# A nanobody against a MoaF-like domain

The surface covered by this nanobody belonged to a MoaF-like domain-containing protein from Flammeovirgaceae. Most of it lay on β-strands bearing tyrosines, tryptophans and glutamates, with a few basic residues among them, and the rest lay on largely polar loops. Every structure here was a computed model of target and binder together, and every outcome a prediction rather than a measurement.

Target sequence: MNKKDLAGKTLVYAYDNGESYQLDFEEKLVKWTCIAGSAKGYSGTEIYDFAEVAPDILFVSWLEKSREVVSAVFNLNTMKVFCSYVYEMEKHQWEGKIISFSGR

Starting nanobody: QVQLVESGGGLVQPGGSLRLSCAASGFTFSKYDMAWFRQAPGKEREGVSWLRSSDGYATYVDSVKDRFTISRHNANNTVYLQMNMLKPEDTAIYYCAAARSLLPKRLQSYIEYWGQGTQVTVSS

This is the structural model for those sequences.
């Protein structure tokens, strides 16, 4: 799987901290939307990097205009997500569940 | 000591405008991120806008994007929220908030100082 294969797909997931997100992939851009939690109602569109690091294990990362850095691993075999979030001098590691991964 | 005092709230018709002000005292204003939150009846307090002190980067919740503008005047220790094209769903108590370090878009739990709030009512 490459970025062309990812284009048109939507990924929905929820972290154990109560925040939930939707990612809408294009070939070069990803739109993220916070659909639950403290950042609910915020969205953005970012240039992203992608690699399928093992069968059905997706590594996705991007830098937001706010200078937030997001790196996430989506394991479609276990339906789990793991995220490293960096902003300024703060790093948080969150984990959660993949709710859906679907094409259009 | 520390005070955040909001003003400029009131009753306005849909499509109208209001400018909220928040006068700050008792801390080094230029070193604090400033934010606006709001709480509608029966709902939890939500973030509206955030303004980073270091470079002036601003963010807005999607529902107010292109209608609201946050700004600050460090010489007057004042942060503003210009609210245009107001809608009934913008009806809420609006709170000024300050913290030395905010995660963008987030986090009532990191707010060091809160204002008392000012009521904005948008009714037809």
């Amino acid at each position: 799987m490459n970025k062309k294969d990812l284009a048109g797909k939507t990924l929905v997931y929820a972290y154990d901290n109560g925040e939930s997100y939707q990612l809408d992939f294009e070939e070069k851009l990803v739109k993220w939307t916070c659909i639950a939690g403290s950042a609910k109602g915020y969205s953005g569109t970012e240039i992203y990097d992608f690699a399928e690091v093992a069968p059905d294990i997706l590594f996705v990362s991007w830098l937001e205009k706010s200078r937030e850095v997001v790196s996430a691993v989506f394991n479609l075999n276990t339906m789990k997500v793991f995220c490293s979030y960096v902003y300024e001098m703060e790093k948080h590691q969150w984990e959660g569940k993949i709710i859906s991964f679907s094409g259009r | 000591q520390v005070q955040l005092v909001e003003s400029g709230g009131g009753l306005v018709q849909p499509g109208g405008s209001l400018r909220l002000s928040c006068a700050a005292s008792g801390f080094t204003f230029s070193k604090y991120d400033m934010a606006w939150f709001r709480q509608a009846p029966g709902k939890e307090r939500e973030g509206v806008s955030w303004l980073r002190s270091s470079d002036g980067y601003a963010t807005y919740v999607d529902s107010v994007k292109d209608r609201f503008t946050i700004s600050r005047h460090n010489a007057n220790n004042t942060v503003y929220l210009q609210m245009n094209m107001l809608k009934p769903e913008d009806t809420a108590i609006y709170y000024c908030a300050a913290a030395r370090s905010l995660l963008p878009k987030r986090l009532q739990s990191y707010i060091e100082y809160w204002g008392q709030g000012t009521q904005v009512t948008v009714s037809s």

Residues were numbered sequentially along each chain, without an antibody numbering scheme. In the binder's CDR2, Asp55 formed a salt bridge with target Arg67, and Tyr57 rested on target Lys65 and Ser66. Framework residues Val61 and Asp62 lay against target Gly41 and Tyr42. In CDR3, Leu103 and Pro104 met target Tyr87, while Lys105 and Arg106 paired with target glutamates.

Each mutant was built on and compared with the working design, meaning the best design up to that point.

## CDR2 and the target's Lys65 to Arg67 stretch

In the presence of Y57L+L102G, predicted binding was greatly diminished. The binder's Tyr57 had lain against target Lys65 and Ser66, while Leu102 in CDR3 only grazed target Tyr87. The mutant could not be placed reliably on the target. Losing the flat ring or loosening CDR3 with glycine might have been responsible, and neither substitution was kept.

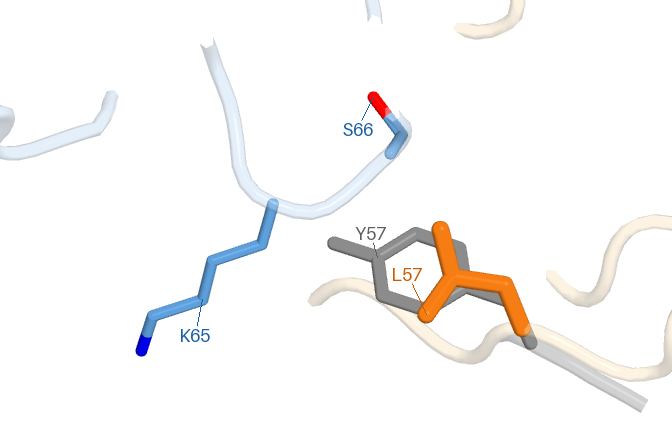
Y57L beside target Lys65 and Ser66, with the old side chain in gray, the new one in orange and target residues in blue. These views use one predicted model apiece and draw its polar contacts as dashes; a bond that most other predictions lack is treated as absent in the text.

Once D55N+Y57F was made, the binder was expected to grip far more loosely than the working design. Asparagine removed the charge that had paired with target Arg67, and phenylalanine removed the hydroxyl from the ring beside target Lys65 and Ser66. No dependable complex emerged, and the pair was dropped. The lost charge was a plausible cause, though this mutant could not separate the two changes.

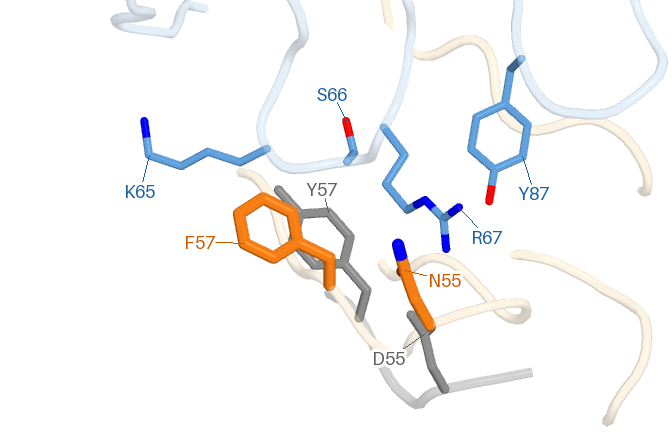
D55N+Y57F with target Lys65, Ser66, Arg67 and Tyr87.

## CDR3 and the aromatic, acidic face

The S109E mutant was predicted to bind far more avidly than the working design. Neither serine nor glutamate at this CDR3 position made a lasting contact with the target, so direct contacts did not explain the gain. Nearby, however, binder Lys105 gained a backbone hydrogen bond to target Tyr85 and packing against Trp94, while binder Arg106 settled against target Asn17. Glutamate may have favored a better-fitting shape of this positively charged loop. S109E was carried forward.

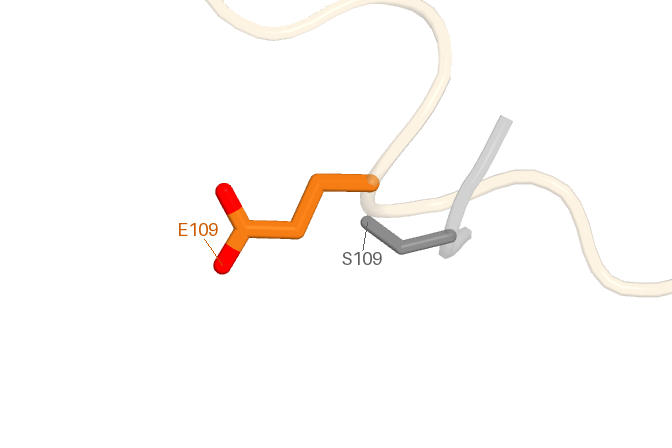
S109E, with no target residue close enough to be drawn.

Next came L107I, which improved predicted binding. This CDR3 residue kept its backbone hydrogen bond to target Ser38 but gave up leucine's packing against target Ala39 and Tyr42. Its neighbor Gln108 gained a backbone hydrogen bond to the same serine, while binder Asp62 lost some contact with target Gly41 and Ser43. Isoleucine branches close to the backbone and may have steadied the loop, although these mixed changes offered no clear explanation. L107I joined S109E in the working design.

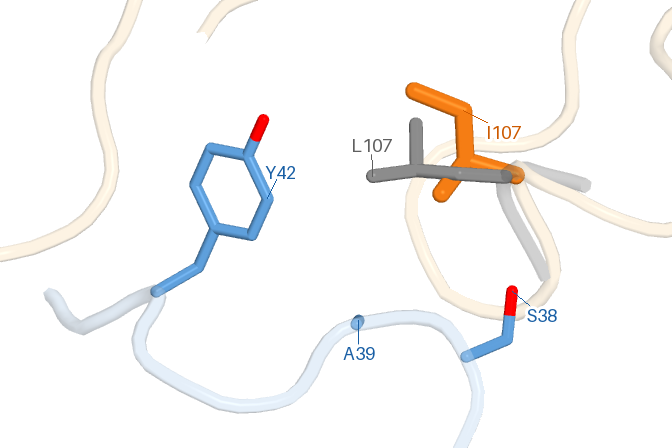
L107I with target Ser38, Ala39 and Tyr42.

With K105F present, binding appeared much weaker in the model. The binder's Lys105 had lain among target Tyr21, Trp32, Tyr85 and Trp94 and formed salt bridges with Glu64 and Glu68. Lysine suits such a site because its hydrocarbon stem can lie against rings while its charged tip reaches acids. Phenylalanine touched only target Trp32 and Ala39, suggesting that hydrophobic bulk could not replace that combination. Lysine stayed.

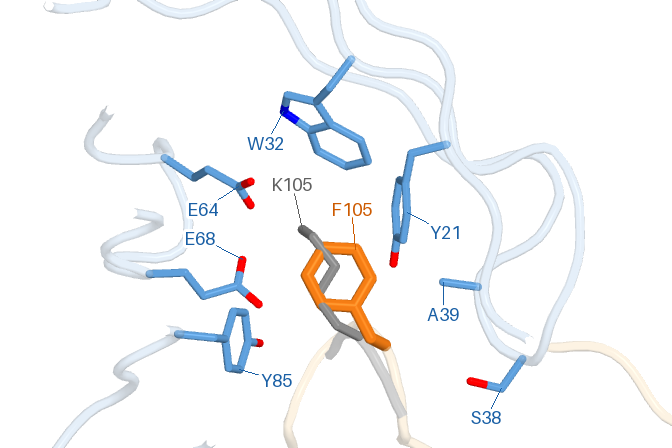
K105F among target Tyr21, Trp32, Ala39, Glu64, Glu68 and Tyr85.

After L103S+K105H, the computed grip was far looser than that of the working design. Binder Leu103 had covered target Tyr85, Tyr87 and His92; serine still met Tyr87 and hydrogen-bonded to target Glu68 and Tyr85. Binder His105 hydrogen-bonded to target Tyr21 and Glu64 but lacked lysine's salt bridges, as expected of a mostly neutral side chain. Binder Pro104 also lost its packing. The new hydrogen bonds apparently could not repay the lost charge and nonpolar surface, and the pair was discarded.

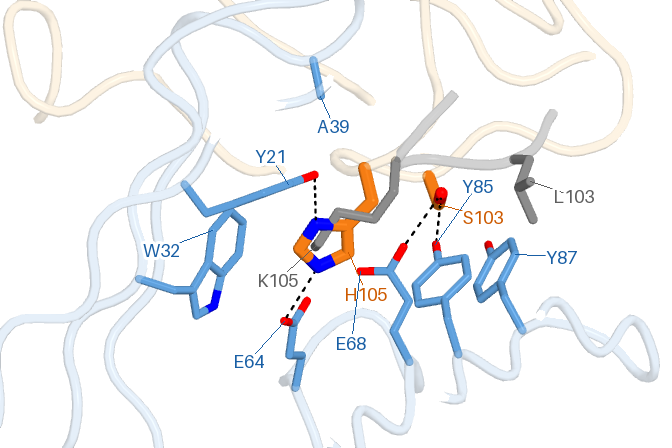
L103S+K105H with target Tyr21, Trp32, Glu64, Glu68, Tyr85 and Tyr87.

The L103I+R106T mutant was expected to bind much less avidly than the working design. The binder's Arg106 had formed a salt bridge with target Glu19, hydrogen-bonded to the backbone of Asn17 and leaned on Trp94. Threonine has neither that reach nor that charge, and isoleucine reshaped the side chain facing target Tyr85, Tyr87 and His92. The mutant's position on the target was uncertain, and either change could have mattered. Neither was retained.

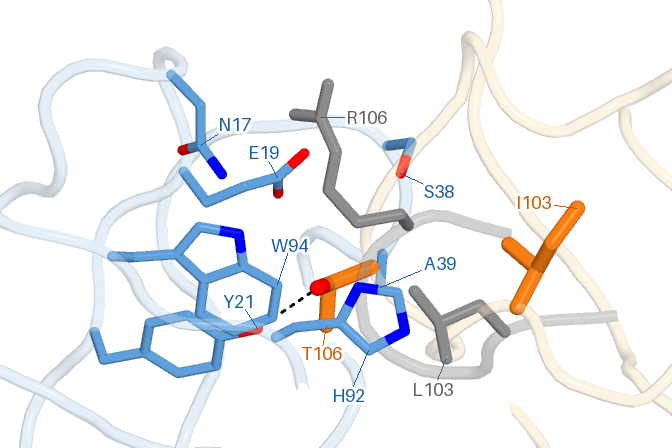
L103I+R106T with target Asn17, Glu19, Tyr21, His92 and Trp94.

Then came Y57F+L103K, which sharply worsened predicted binding. Binder Phe57 preserved the contacts with target Lys65 and Ser66. Binder Lys103 stayed against target Tyr87 and found a salt bridge with Glu90, but left Tyr85 and His92. The binder's Trp50 also came away from target Tyr42 and Ser66. The contacts suggested that trading leucine's packing for an ion pair was costly, though that substitution was not tested alone. The working design was unchanged.

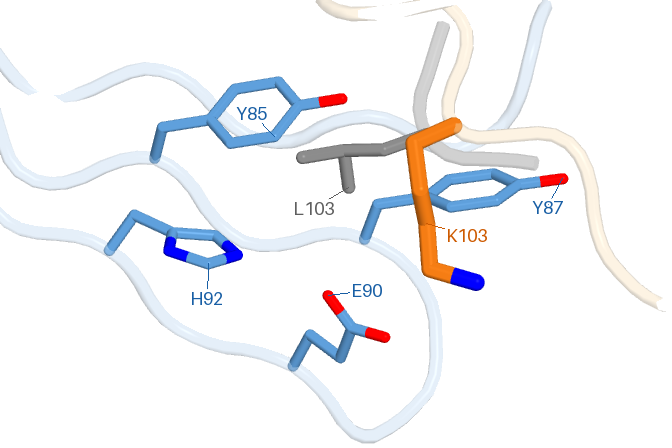
L103K with target Tyr85, Tyr87, Glu90 and His92.

In the presence of K105R, modelled binding was greatly reduced. Arginine retained the salt bridges with target Glu64 and Glu68 and much of the aromatic packing, and added a backbone hydrogen bond to target Ser38. However, it lost contact with target Trp94 and the backbone hydrogen bond to Tyr85, while binder Trp50 and Arg106 lost contacts too. Positive charge alone seemed insufficient: the broad guanidinium group may have fitted poorly where lysine's compact tip had sat. Lysine was kept.

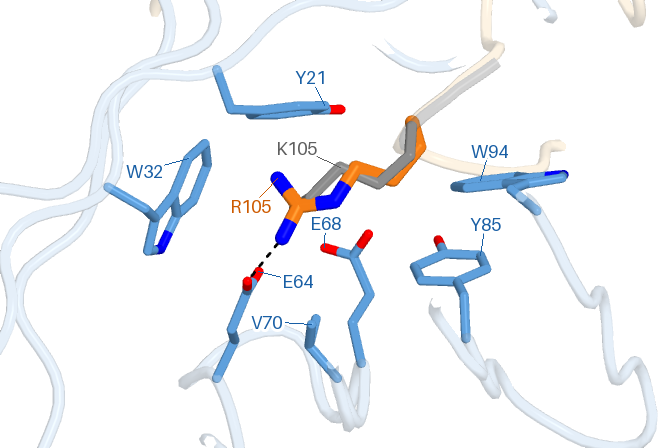
K105R among target Tyr21, Trp32, Glu64, Glu68, Val70, Tyr85 and Trp94.

## CDR2 beside target Arg67 and Tyr42

Once D55Q was made, the binder was predicted to hold the target far more loosely than the working design did. Glutamine is longer than aspartate and neutral, so it could not preserve the salt bridge with target Arg67. The model gave no trustworthy placement from which to read new contacts, and the substitution was set aside.

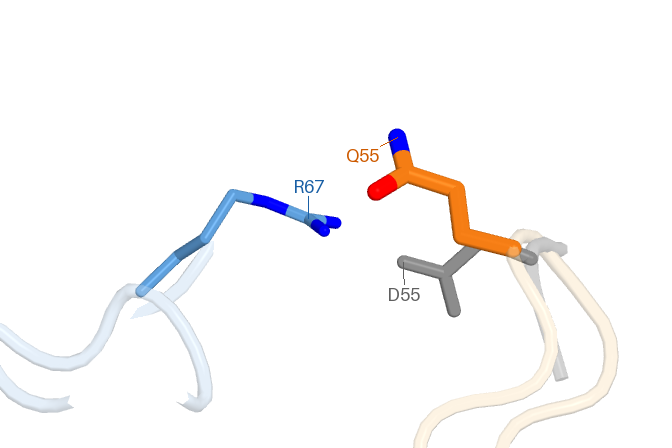
D55Q laid onto the earlier design's pose, beside target Arg67.

The D55L mutant was also expected to bind far less avidly than the working design. Leucine offered target Arg67 neither a charge nor a hydrogen-bonding group, and again the complex was poorly defined. Asparagine, glutamine and leucine all lacked aspartate's negative charge, which supported the inference that the salt bridge helped position CDR2. The binder kept Asp55.

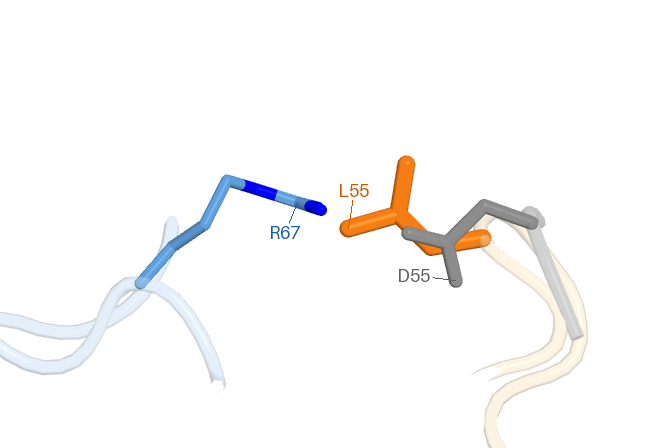
D55L superimposed on the earlier design's pose, with target Arg67.

Further along CDR2 came T59I, which greatly worsened computed binding. Isoleucine lay against target Tyr42, as threonine had, so the local contact did not explain the result. Elsewhere, binder Trp50 lost its packing against target Tyr42 and Ser66, and binder Lys105 its backbone hydrogen bond to target Tyr85. The larger, nonpolar side chain may have shifted how the binder sat. It was not adopted.

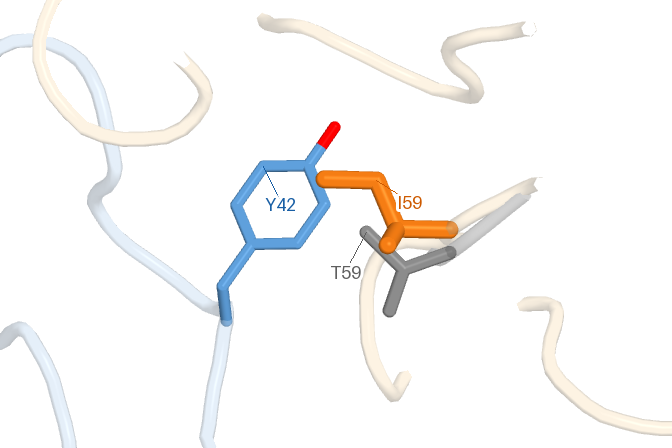
T59I beside target Tyr42.

With S54N in CDR2, predicted binding fell steeply. Serine had only brushed target Arg67, and asparagine made similarly marginal contact with target Arg67 and Glu88. The losses lay elsewhere: binder Ser49 gave up a backbone hydrogen bond to target Tyr42, and binder Trp50 and Lys105 parted from target Ser66 and Trp94, respectively. An altered loop shape was one possible reason. Serine remained.

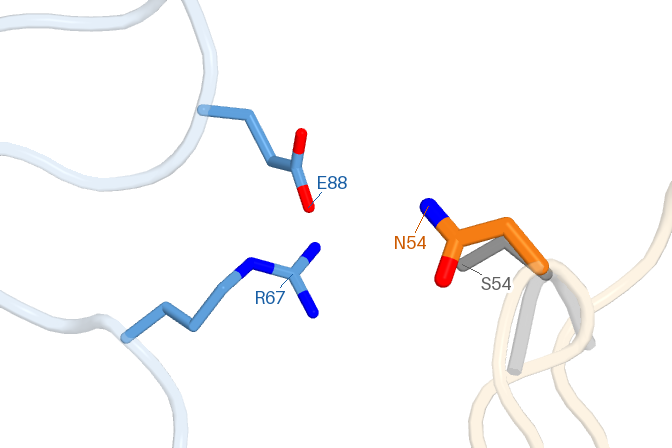
S54N with target Arg67 and Glu88.

## CDR3 and CDR2 across the strands and loops

After L103R+P104L, the binder was expected to grip much more loosely than the working design. Binder Arg103 kept contact with target Tyr87 and paired with Glu90 but left Tyr85 and His92, just as lysine had. Binder Pro104 had rested on target Glu68 and Tyr87, whereas leucine met target Trp32 and Tyr42. Binder Lys105 and Gln108 lost backbone hydrogen bonds as well, suggesting that the pair had displaced the loop. It was dropped.

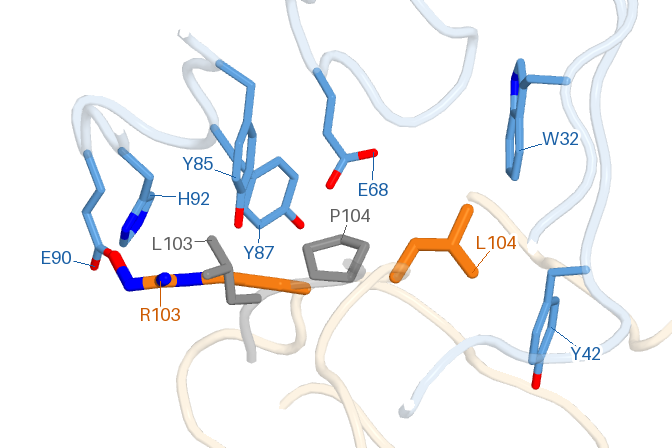
L103R+P104L with target Trp32, Tyr42, Glu68, Tyr85, Tyr87, Glu90 and His92.

The P104V mutant was predicted to bind far less avidly than the working design. Proline had fitted against target Glu68 and Tyr87, but no reliable arrangement was found with valine. Both valine and leucine are nonpolar, yet neither restrains the backbone as proline's ring does, so that restraint may have held CDR3 in shape. Proline stayed.

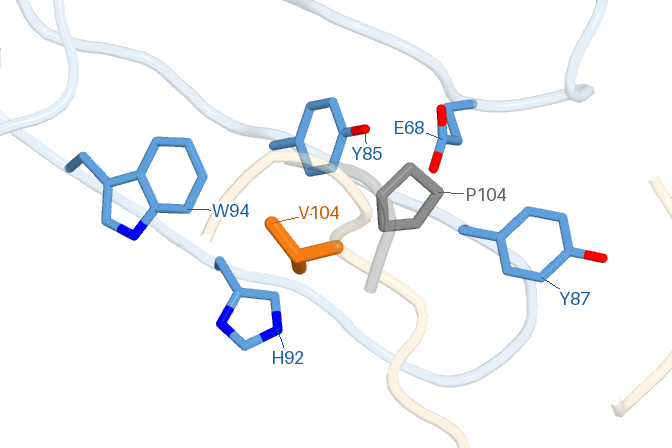
P104V with target Glu68, Tyr85, Tyr87, His92 and Trp94.

Another mutant carried Y57F+Q108R, which improved predicted binding. Binder Phe57 lay against target Lys65 and Ser66 as tyrosine had, and Arg108 in CDR3 kept glutamine's packing and backbone hydrogen bond at target Ser38. Binder Lys105 lost contact with target Trp32. These contacts did not explain the gain, and neither substitution could be credited alone. The result did suggest that the earlier mutants containing Y57F had suffered mainly from their other substitutions. Both changes were carried forward.

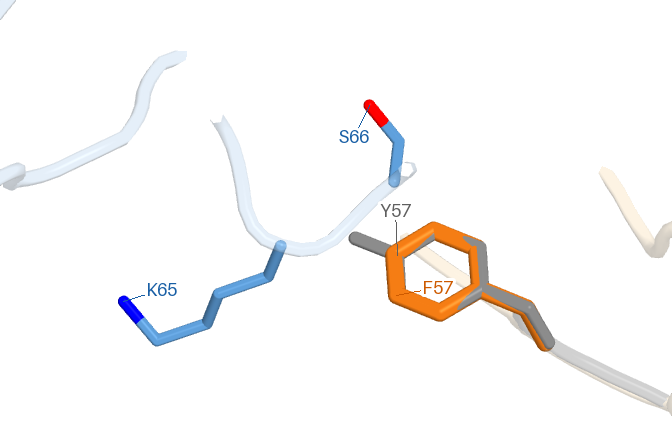
Y57F beside target Lys65 and Ser66.

## The interface as a whole

The best design overall carried Y57F+L107I+Q108R+S109E. It was predicted to bind far better than the starting nanobody, and its interface was modelled with confidence.

Final nanobody: QVQLVESGGGLVQPGGSLRLSCAASGFTFSKYDMAWFRQAPGKEREGVSWLRSSDGFATYVDSVKDRFTISRHNANNTVYLQMNMLKPEDTAIYYCAAARSLLPKRIREYIEYWGQGTQVTVSS

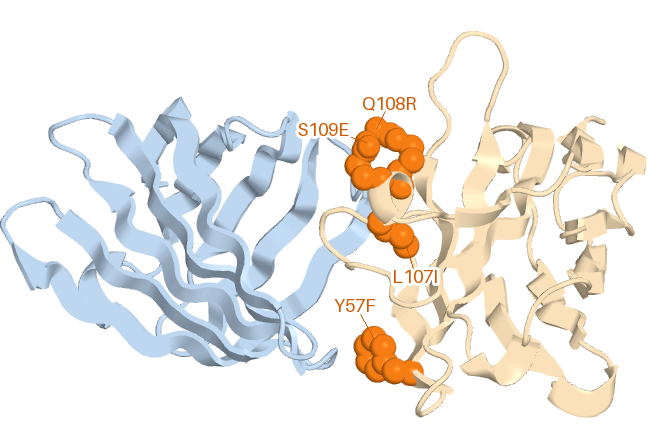
The whole final complex, with the target in pale blue, the binder in pale orange and side chains that differ from the start as orange spheres.

The predictions favored a binder with lysine at 105, lying among the target's aromatic rings and reaching its Glu64 and Glu68. Around that lysine, they favored leucine at 103 against target Tyr85, Tyr87 and His92, proline at 104, and arginine at 106 beside target Glu19, although positions 103 and 106 were changed only in double mutants. In CDR2 they favored a negative charge at 55 facing target Arg67, small hydroxyl-bearing side chains at 54 and 59, and probably an aromatic ring at 57.

Every predicted gain involved binder positions 107 to 109, where isoleucine, arginine and glutamate were favored and the backbone of the first two met target Ser38. The changes to avoid, by these predictions, were neutralizing binder Asp55, putting polar or charged side chains at 103, and replacing binder Pro104 or Lys105, even when the replacement was as similar as arginine is to lysine.